Redesigning a nanobody against an anti-sigma factor antagonist

The target is an anti-sigma factor antagonist from Planctomycetota: MQIDVQHHGAIPVVRAFGDLTGGNNTLLVDEVVKLLDQGKTRLVLDLSHVAFIGSLGIGDLVRVVTQANSMGGKVILAALSPFVDGVLKTTKLDRFFDVSPSVDEAVGRIGK

The starting nanobody, numbered sequentially rather than by an antibody scheme: EVQLVESGGGLVQAGGSLRLSCVASGIDIRLRALAWYRQPPGNERDWVATIFLDKTDYADSVKGRFTVSRDNAKNTLYLQMNSLEPEDTATYYCWDFVNAIWGQGTLVTVSS

A model of the two together, with the target as the first chain:
């Protein structure tokens, strides 16, 4: 898995490429934690290039949302693939995450 | 080491109440994504309820009868089950989304 961080104004957009398998691969969590430590507590995760998510990958999403929330911030999950969206619905987490159909929509409303 | 231990199961008459406990160790349950699932005899595990951040959600079959809560001081998740029906007979499991682990389960038998 690879991570790219772009900024749309003051809002970081963390783009993940590859599978969210979690476990030994902590790259997503590490990059988000780094942004949170810099005071960038409101951010977007672009998951448009993520075709698969495993149980520990769900755990990573829970961890990043939890940590941002604990600092008074927010994470929006953007552009979910059909498979990833289906996993969130099957595990009943879709109602707990803030999900956006696109990065642009997420950036437009997270700044408010 | 992360561990979840369920307890409080037993035999109860229809219409009765029971409170299940899930004691966590190795994690702090504040703001964690935790769920209750149940496995009726001879069937697949079914989702019952989830608590994440300040929000809760329930399966339609248990809404209004079951309440999930947590006691941060005891690091314990609860499931209060009221108006129990024979169809609620199952082994009940606690699930931690971050570590992708189950507890050992606690059996609830509801007699008519």
């Amino acid at each position: 898995m690879q991570i790219d961080v772009q900024h749309h104004g003051a809002i970081p957009v963390v783009r993940a490429f590859g599978d969210l398998t979690g476990g030994n691969n902590t790259l997503l969590v590490d990059e988000v934690v780094k942004l949170l430590d810099q005071g960038k507590t409101r951010l977007v995760l672009d998951l448009s290039h993520v075709a698969f998510i495993g149980s520990l990958g769900i755990g990573d999403l829970v961890r990043v949302v939890t940590q941002a929330n604990s600092m008074g911030g927010k994470v929006i999950l953007a552009a979910l693939s059909p498979f990833v969206d289906g996993v969130l619905k099957t595990t009943k987490l879709d109602r707990f995450f803030d999900v956006s159909p696109s990065v642009d929509e997420a950036v437009g409303r997270i700044g408010k | 080491e992360v561990q979840l231990v369920e307890s409080g199961g037993g035999l109860v008459q229809a219409g009765g109440s029971l409170r299940l406990s899930c004691v966590a160790s190795g994690i702090d349950i504040r703001l964690r994504a935790l769920a209750w699932y149940r496995q009726p005899p001879g069937n697949e595990r079914d989702w019952v309820a989830t608590i994440f951040l300040d929000k809760t959600d329930y399966a339609d079959s248990v809404k209004g009868r079951f309440t999930v809560s947590r006691d941060n001081a005891k690091n314990t998740l609860y499931l209060q089950m009221n108006s129990l029906e024979p169809e609620d007979t199952a082994t009940y499991y606690c699930w931690d989304f971050v570590n992708a682990i189950w507890g050992q389960g606690t059996l609830v038998t509801v007699s008519s």

All structures and binding changes here are computer predictions, not lab measurements.

1. Q: The binder's F52 in CDR2 touches the target's V62, V65, F96 and F97, while its own F97 in CDR3 touches L93. Are F52→W and F97→Y favourable for binding? A: Yes, they are predicted to be, and this becomes the current lead. W52 keeps the hydrophobic contacts and hydrogen-bonds to the target's T66. Y97 keeps L93 and hydrogen-bonds to the backbone of T91. Each probably adds a polar anchor while preserving aromatic packing.

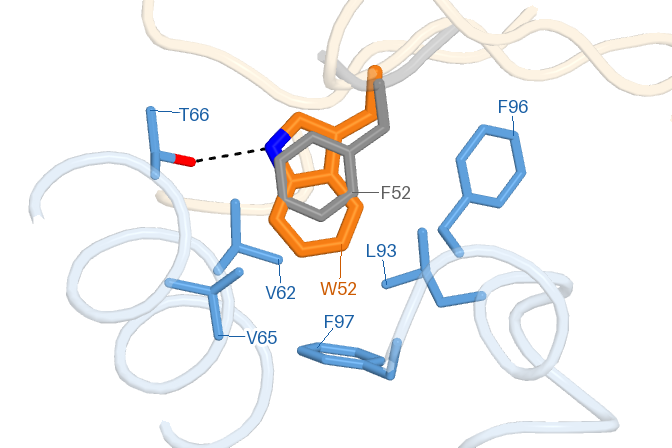
F52→W, old side chain gray and new orange, with the target's V62, V65, T66, F96 and F97 in blue. Each close-up shows one of several predicted models, with close polar atoms joined by dashes; only those that persist from model to model count as bonds in the text.

2. Q: The binder's A33 in CDR1 meets the target's V62, and L53 in CDR2 meets N69. Do A33→Y and L53→V undermine the current lead? A: Yes, predicted binding falls sharply. The model cannot place this binder reliably, though tyrosine may be too bulky for alanine's spot.

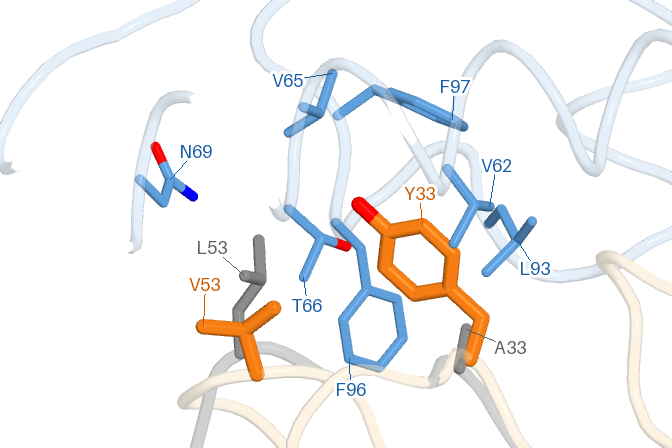
A33→Y and L53→V overlaid on the earlier pose, near the target's V62 and N69.

3. Q: The binder's R30 in CDR1 has no lasting target contact, while D57 in CDR2 touches the target's F96 and forms a salt bridge with R95. Could R30→K and D57→A cost some grip? A: No, the predicted grip tightens, and both carry forward. A57 still touches both residues, binder L53 gains T66, and K30 stays unengaged. The salt bridge seems dispensable, perhaps because burying charge is costly.

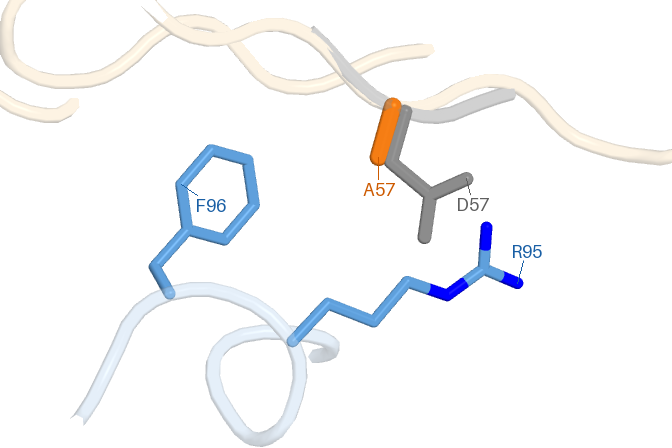
D57→A beside the target's R95 and F96.

4. Q: The binder's L31 in CDR1 rests against the target's S70, and A100 in CDR3 against S55. Would L31→Q and A100→L help binding? A: No, the prediction is strongly unfavourable. L100 adds the target's L56, but Q31 only grazes T66, N69 and S70. Binder residues A33, W52 and L53 lose touch with V62, L93 and T66 respectively, suggesting a shifted fit.

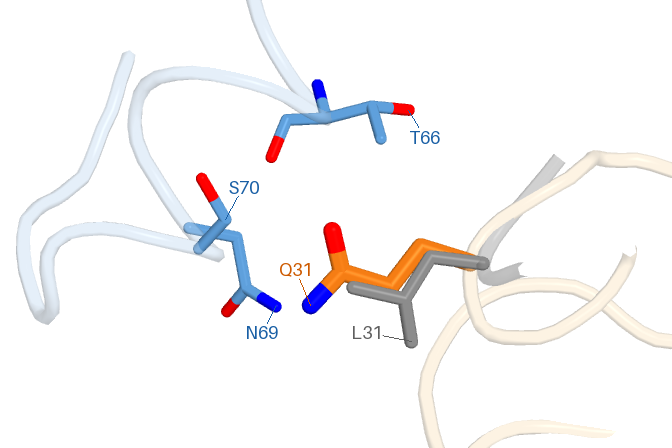
L31→Q near the target's T66, N69 and S70.

5. Q: The binder's K55 in CDR2 touches the target's F96, and A57 touches R95 and F96. Do K55→M and A57→I erode what the current lead does well? A: Yes, the modelled loss is large. Those contacts survive and I57 adds the target's K92, so contacts alone don't explain it. Greasier side chains may suit this charged edge poorly.

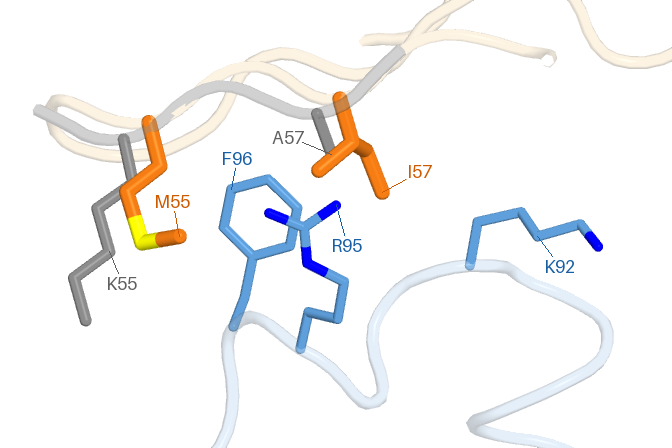
K55→M and A57→I with the target's K92, R95 and F96.

6. Q: Neither D28 nor R32, in the binder's CDR1, touches the target consistently. Could D28→P and R32→S loosen the hold? A: No, it is predicted to tighten, making this the current lead. P28 stays unengaged and S32 merely brushes the target's V62. Contacts explain little here, though proline may stiffen the loop.

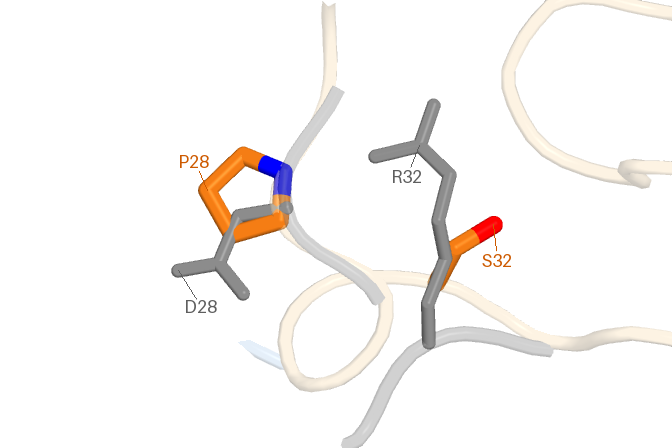
D28→P and R32→S, with no target residue near enough to draw.

7. Q: The binder's A33 lies against the target's V62, and T50 in CDR2 against F96. Are A33→S and T50→Q favourable? A: No, the computed result is much worse. Both contacts remain, but added polarity may be unwelcome beside these hydrophobic residues.

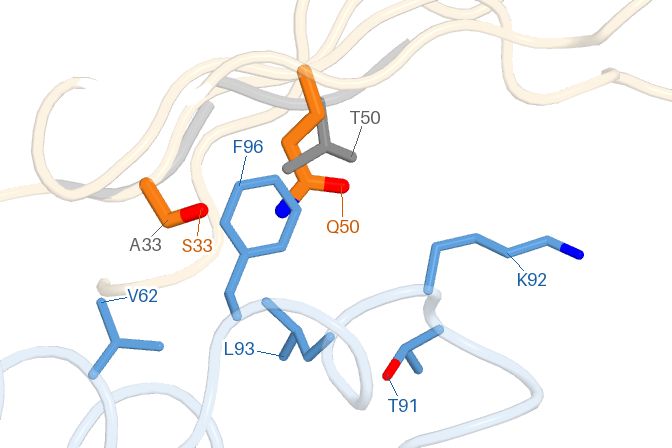
A33→S and T50→Q near the target's V62 and F96.

8. Q: The binder's L31 now skims the target's T66, and S32 skims V62. Do L31→Y and S32→N undermine the current lead? A: Yes, predicted binding weakens. Y31 settles against T66 and gains a backbone hydrogen bond, while N32 holds no contact. These changes don't readily explain the decline.

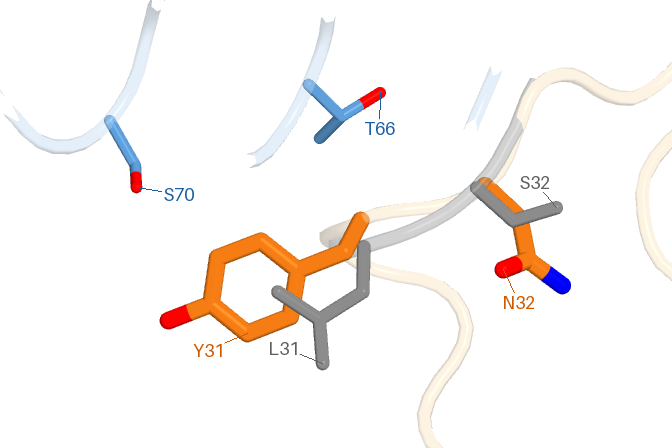
L31→Y and S32→N near the target's T66 and S70.

9. Q: The binder's T50 and K55 both touch the target's F96. Could T50→K and K55→T cost some grip? A: Yes, the predicted grip loosens greatly, and the binder's placement becomes uncertain. Lysine at 50 might bury a positive charge near the target's K92.

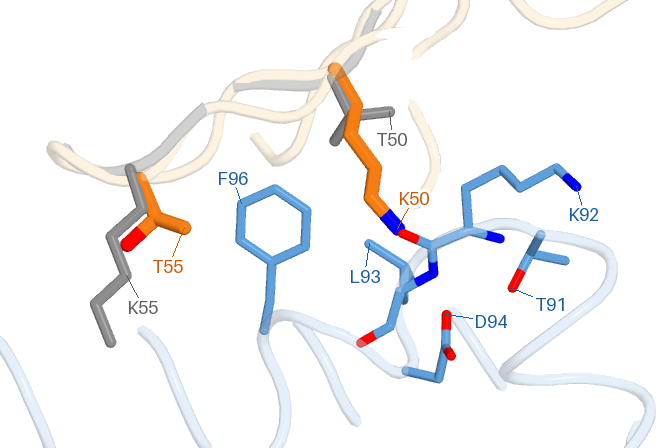
T50→K and K55→T overlaid on the earlier pose, near the target's K92 and F96.

10. Q: The binder's W52 spans the target's V62, V65, F96 and F97 and bonds to T66, while K55 meets F96. Would W52→V and K55→P improve binding? A: No, it is predicted to be far poorer. V52 keeps only F96, which P55 hardly reaches, although binder L31 gains a backbone hydrogen bond to T66. Valine is probably too small to cover the patch.

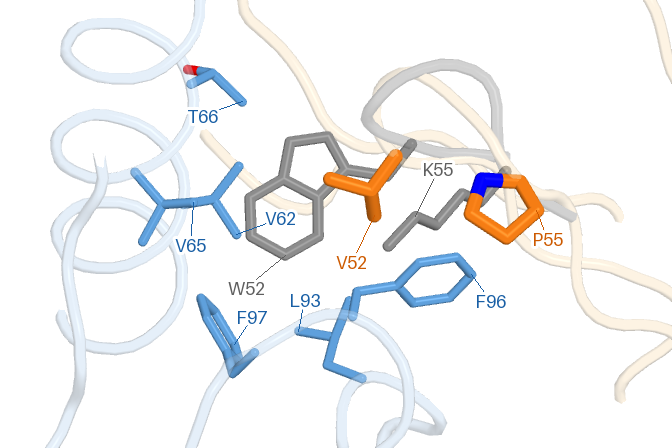
W52→V and K55→P with the target's V62, V65, T66, F96 and F97.

11. Q: The binder's L31 grazes the target's T66, and A33 touches V62. Do L31→Y and A33→L set the current lead back? A: Yes, substantially, in the prediction. Y31 leans on T66 and L33 adds L93, while binder V98 gains G59 and A100 loses S55. Extra bulk at 33 may displace CDR3.

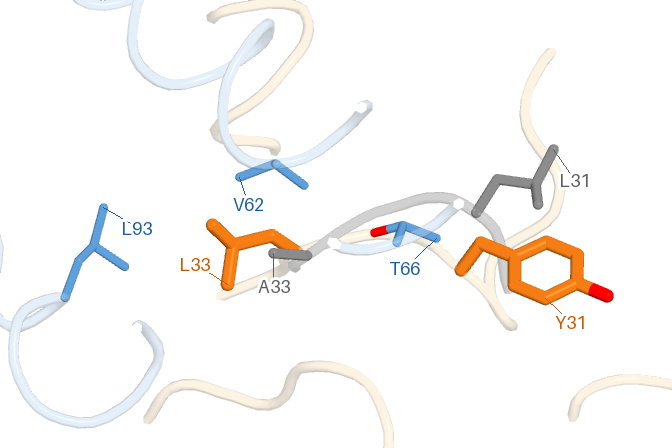
L31→Y and A33→L with the target's V62, T66 and L93.

12. Q: The binder's L53 touches the target's T66 and N69, while Y97 touches L93 and bonds to T91. Could L53→R and Y97→L weaken the hold? A: Yes, the expected weakening is severe, and no dependable binding position emerges. Leucine cannot supply tyrosine's hydrogen bond, which may contribute.

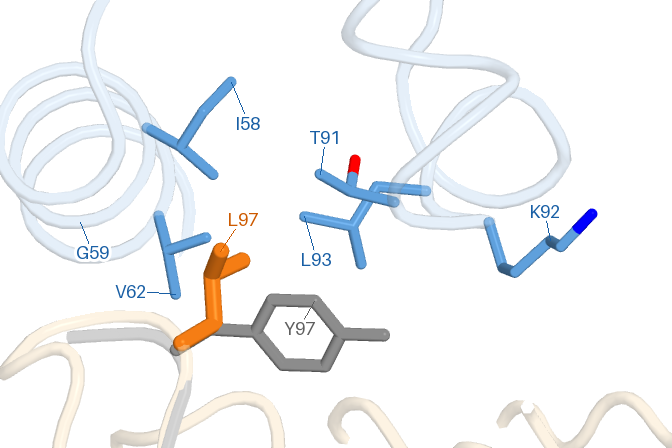
Y97→L overlaid on the earlier pose, near the target's T91 and L93.

13. Q: The binder's T50 meets the target's F96, and Y97 meets T91 and L93. Is pairing T50→A with Y97→L favourable? A: No, it is predicted to be very unfavourable, again with uncertain placement. The shared Y97→L is a suspect, but it is never tested alone.

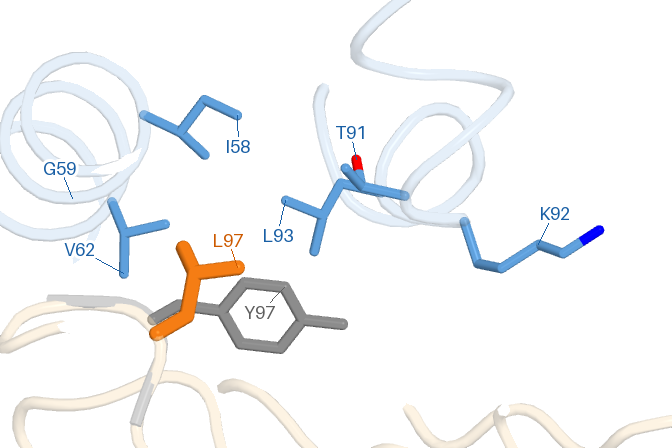
Y97→L near the target's V62, T91 and L93.

14. Q: The binder's A33 touches the target's V62, and A57 touches R95 and F96. Do A33→Y and A57→V undermine the current lead? A: Yes, computed binding drops steeply, with no trustworthy arrangement to inspect. Both alanines may occupy spaces too tight for larger residues.

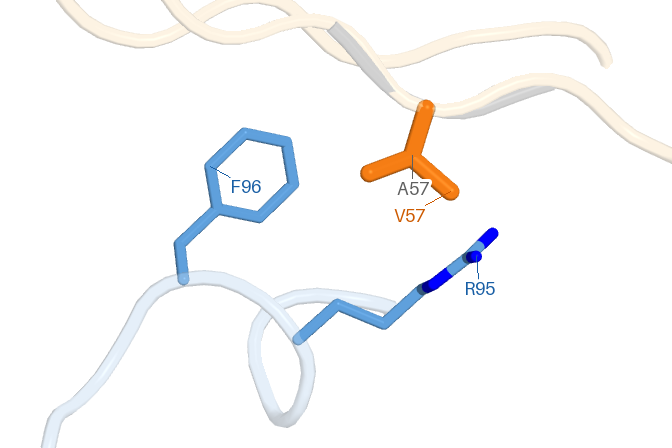
A57→V overlaid on the earlier pose, beside the target's R95 and F96.

15. Q: The binder's W52 covers the target's hydrophobic patch around V62 and F96, while Y97 holds T91 and L93. Could W52→I and Y97→V cost some grip? A: Yes, much of the predicted grip goes. I52 keeps only F96, V97 makes just glancing contacts, and both hydrogen bonds vanish. Binder V98 gains G59, but A33 loses V62 and A100 loses S55. These smaller side chains likely underfill the site.

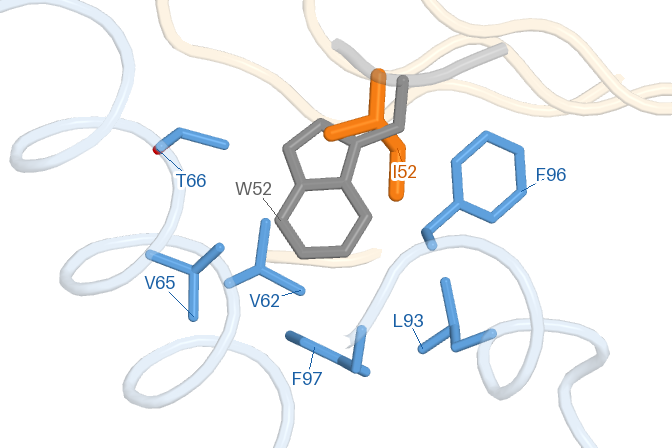
W52→I with the target's V62, V65, T66, F96 and F97.

16. Q: The binder's A33 and W52 both touch the target's V62, with W52 also reaching V65, T66, F96 and F97. Would A33→V and W52→Y favour binding? A: No, the prediction is far worse and the placement unreliable. Valine may crowd position 33, or tyrosine may fit differently from tryptophan.

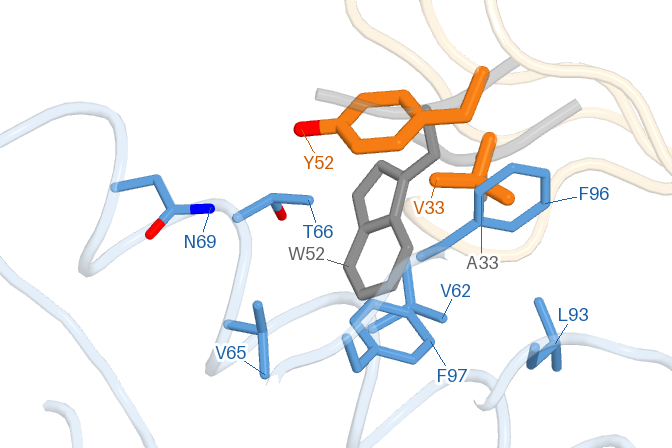
A33→V and W52→Y near the target's V62, T66 and F96.

The best overall is design 6, which carries D28→P, R30→K, R32→S, F52→W, D57→A and F97→Y. Its interface is confidently modelled, and it is predicted to bind far better than the start: EVQLVESGGGLVQAGGSLRLSCVASGIPIKLSALAWYRQPPGNERDWVATIWLDKTAYADSVKGRFTVSRDNAKNTLYLQMNSLEPEDTATYYCWDYVNAIWGQGTLVTVSS

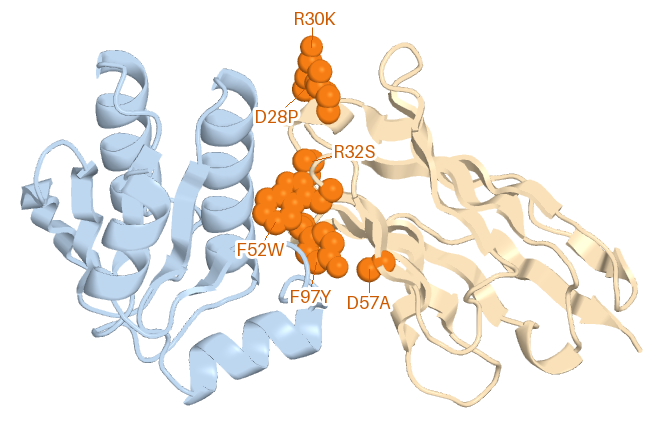
The final complex, target pale blue and binder pale orange, with changed side chains as orange spheres.

What does this target want? The predictions favour two aromatics that also form hydrogen bonds. Binder W52 covers the target's V62, V65, F96 and F97 and bonds to T66, while binder Y97 meets L93 and the backbone of T91. Around them, they favour small binder residues at A33, T50 and A57, with L53 against the target's T66 and N69, K55 against F96, and A100 against S55 and L56. A salt bridge to the target's R95 appears unnecessary.

The predictions discourage smaller aliphatic residues at binder positions 52 and 97, added bulk or polarity at 33, long polar side chains at 50, and branched ones at 57. Since every replacement came with a partner, these preferences for single positions remain inferences.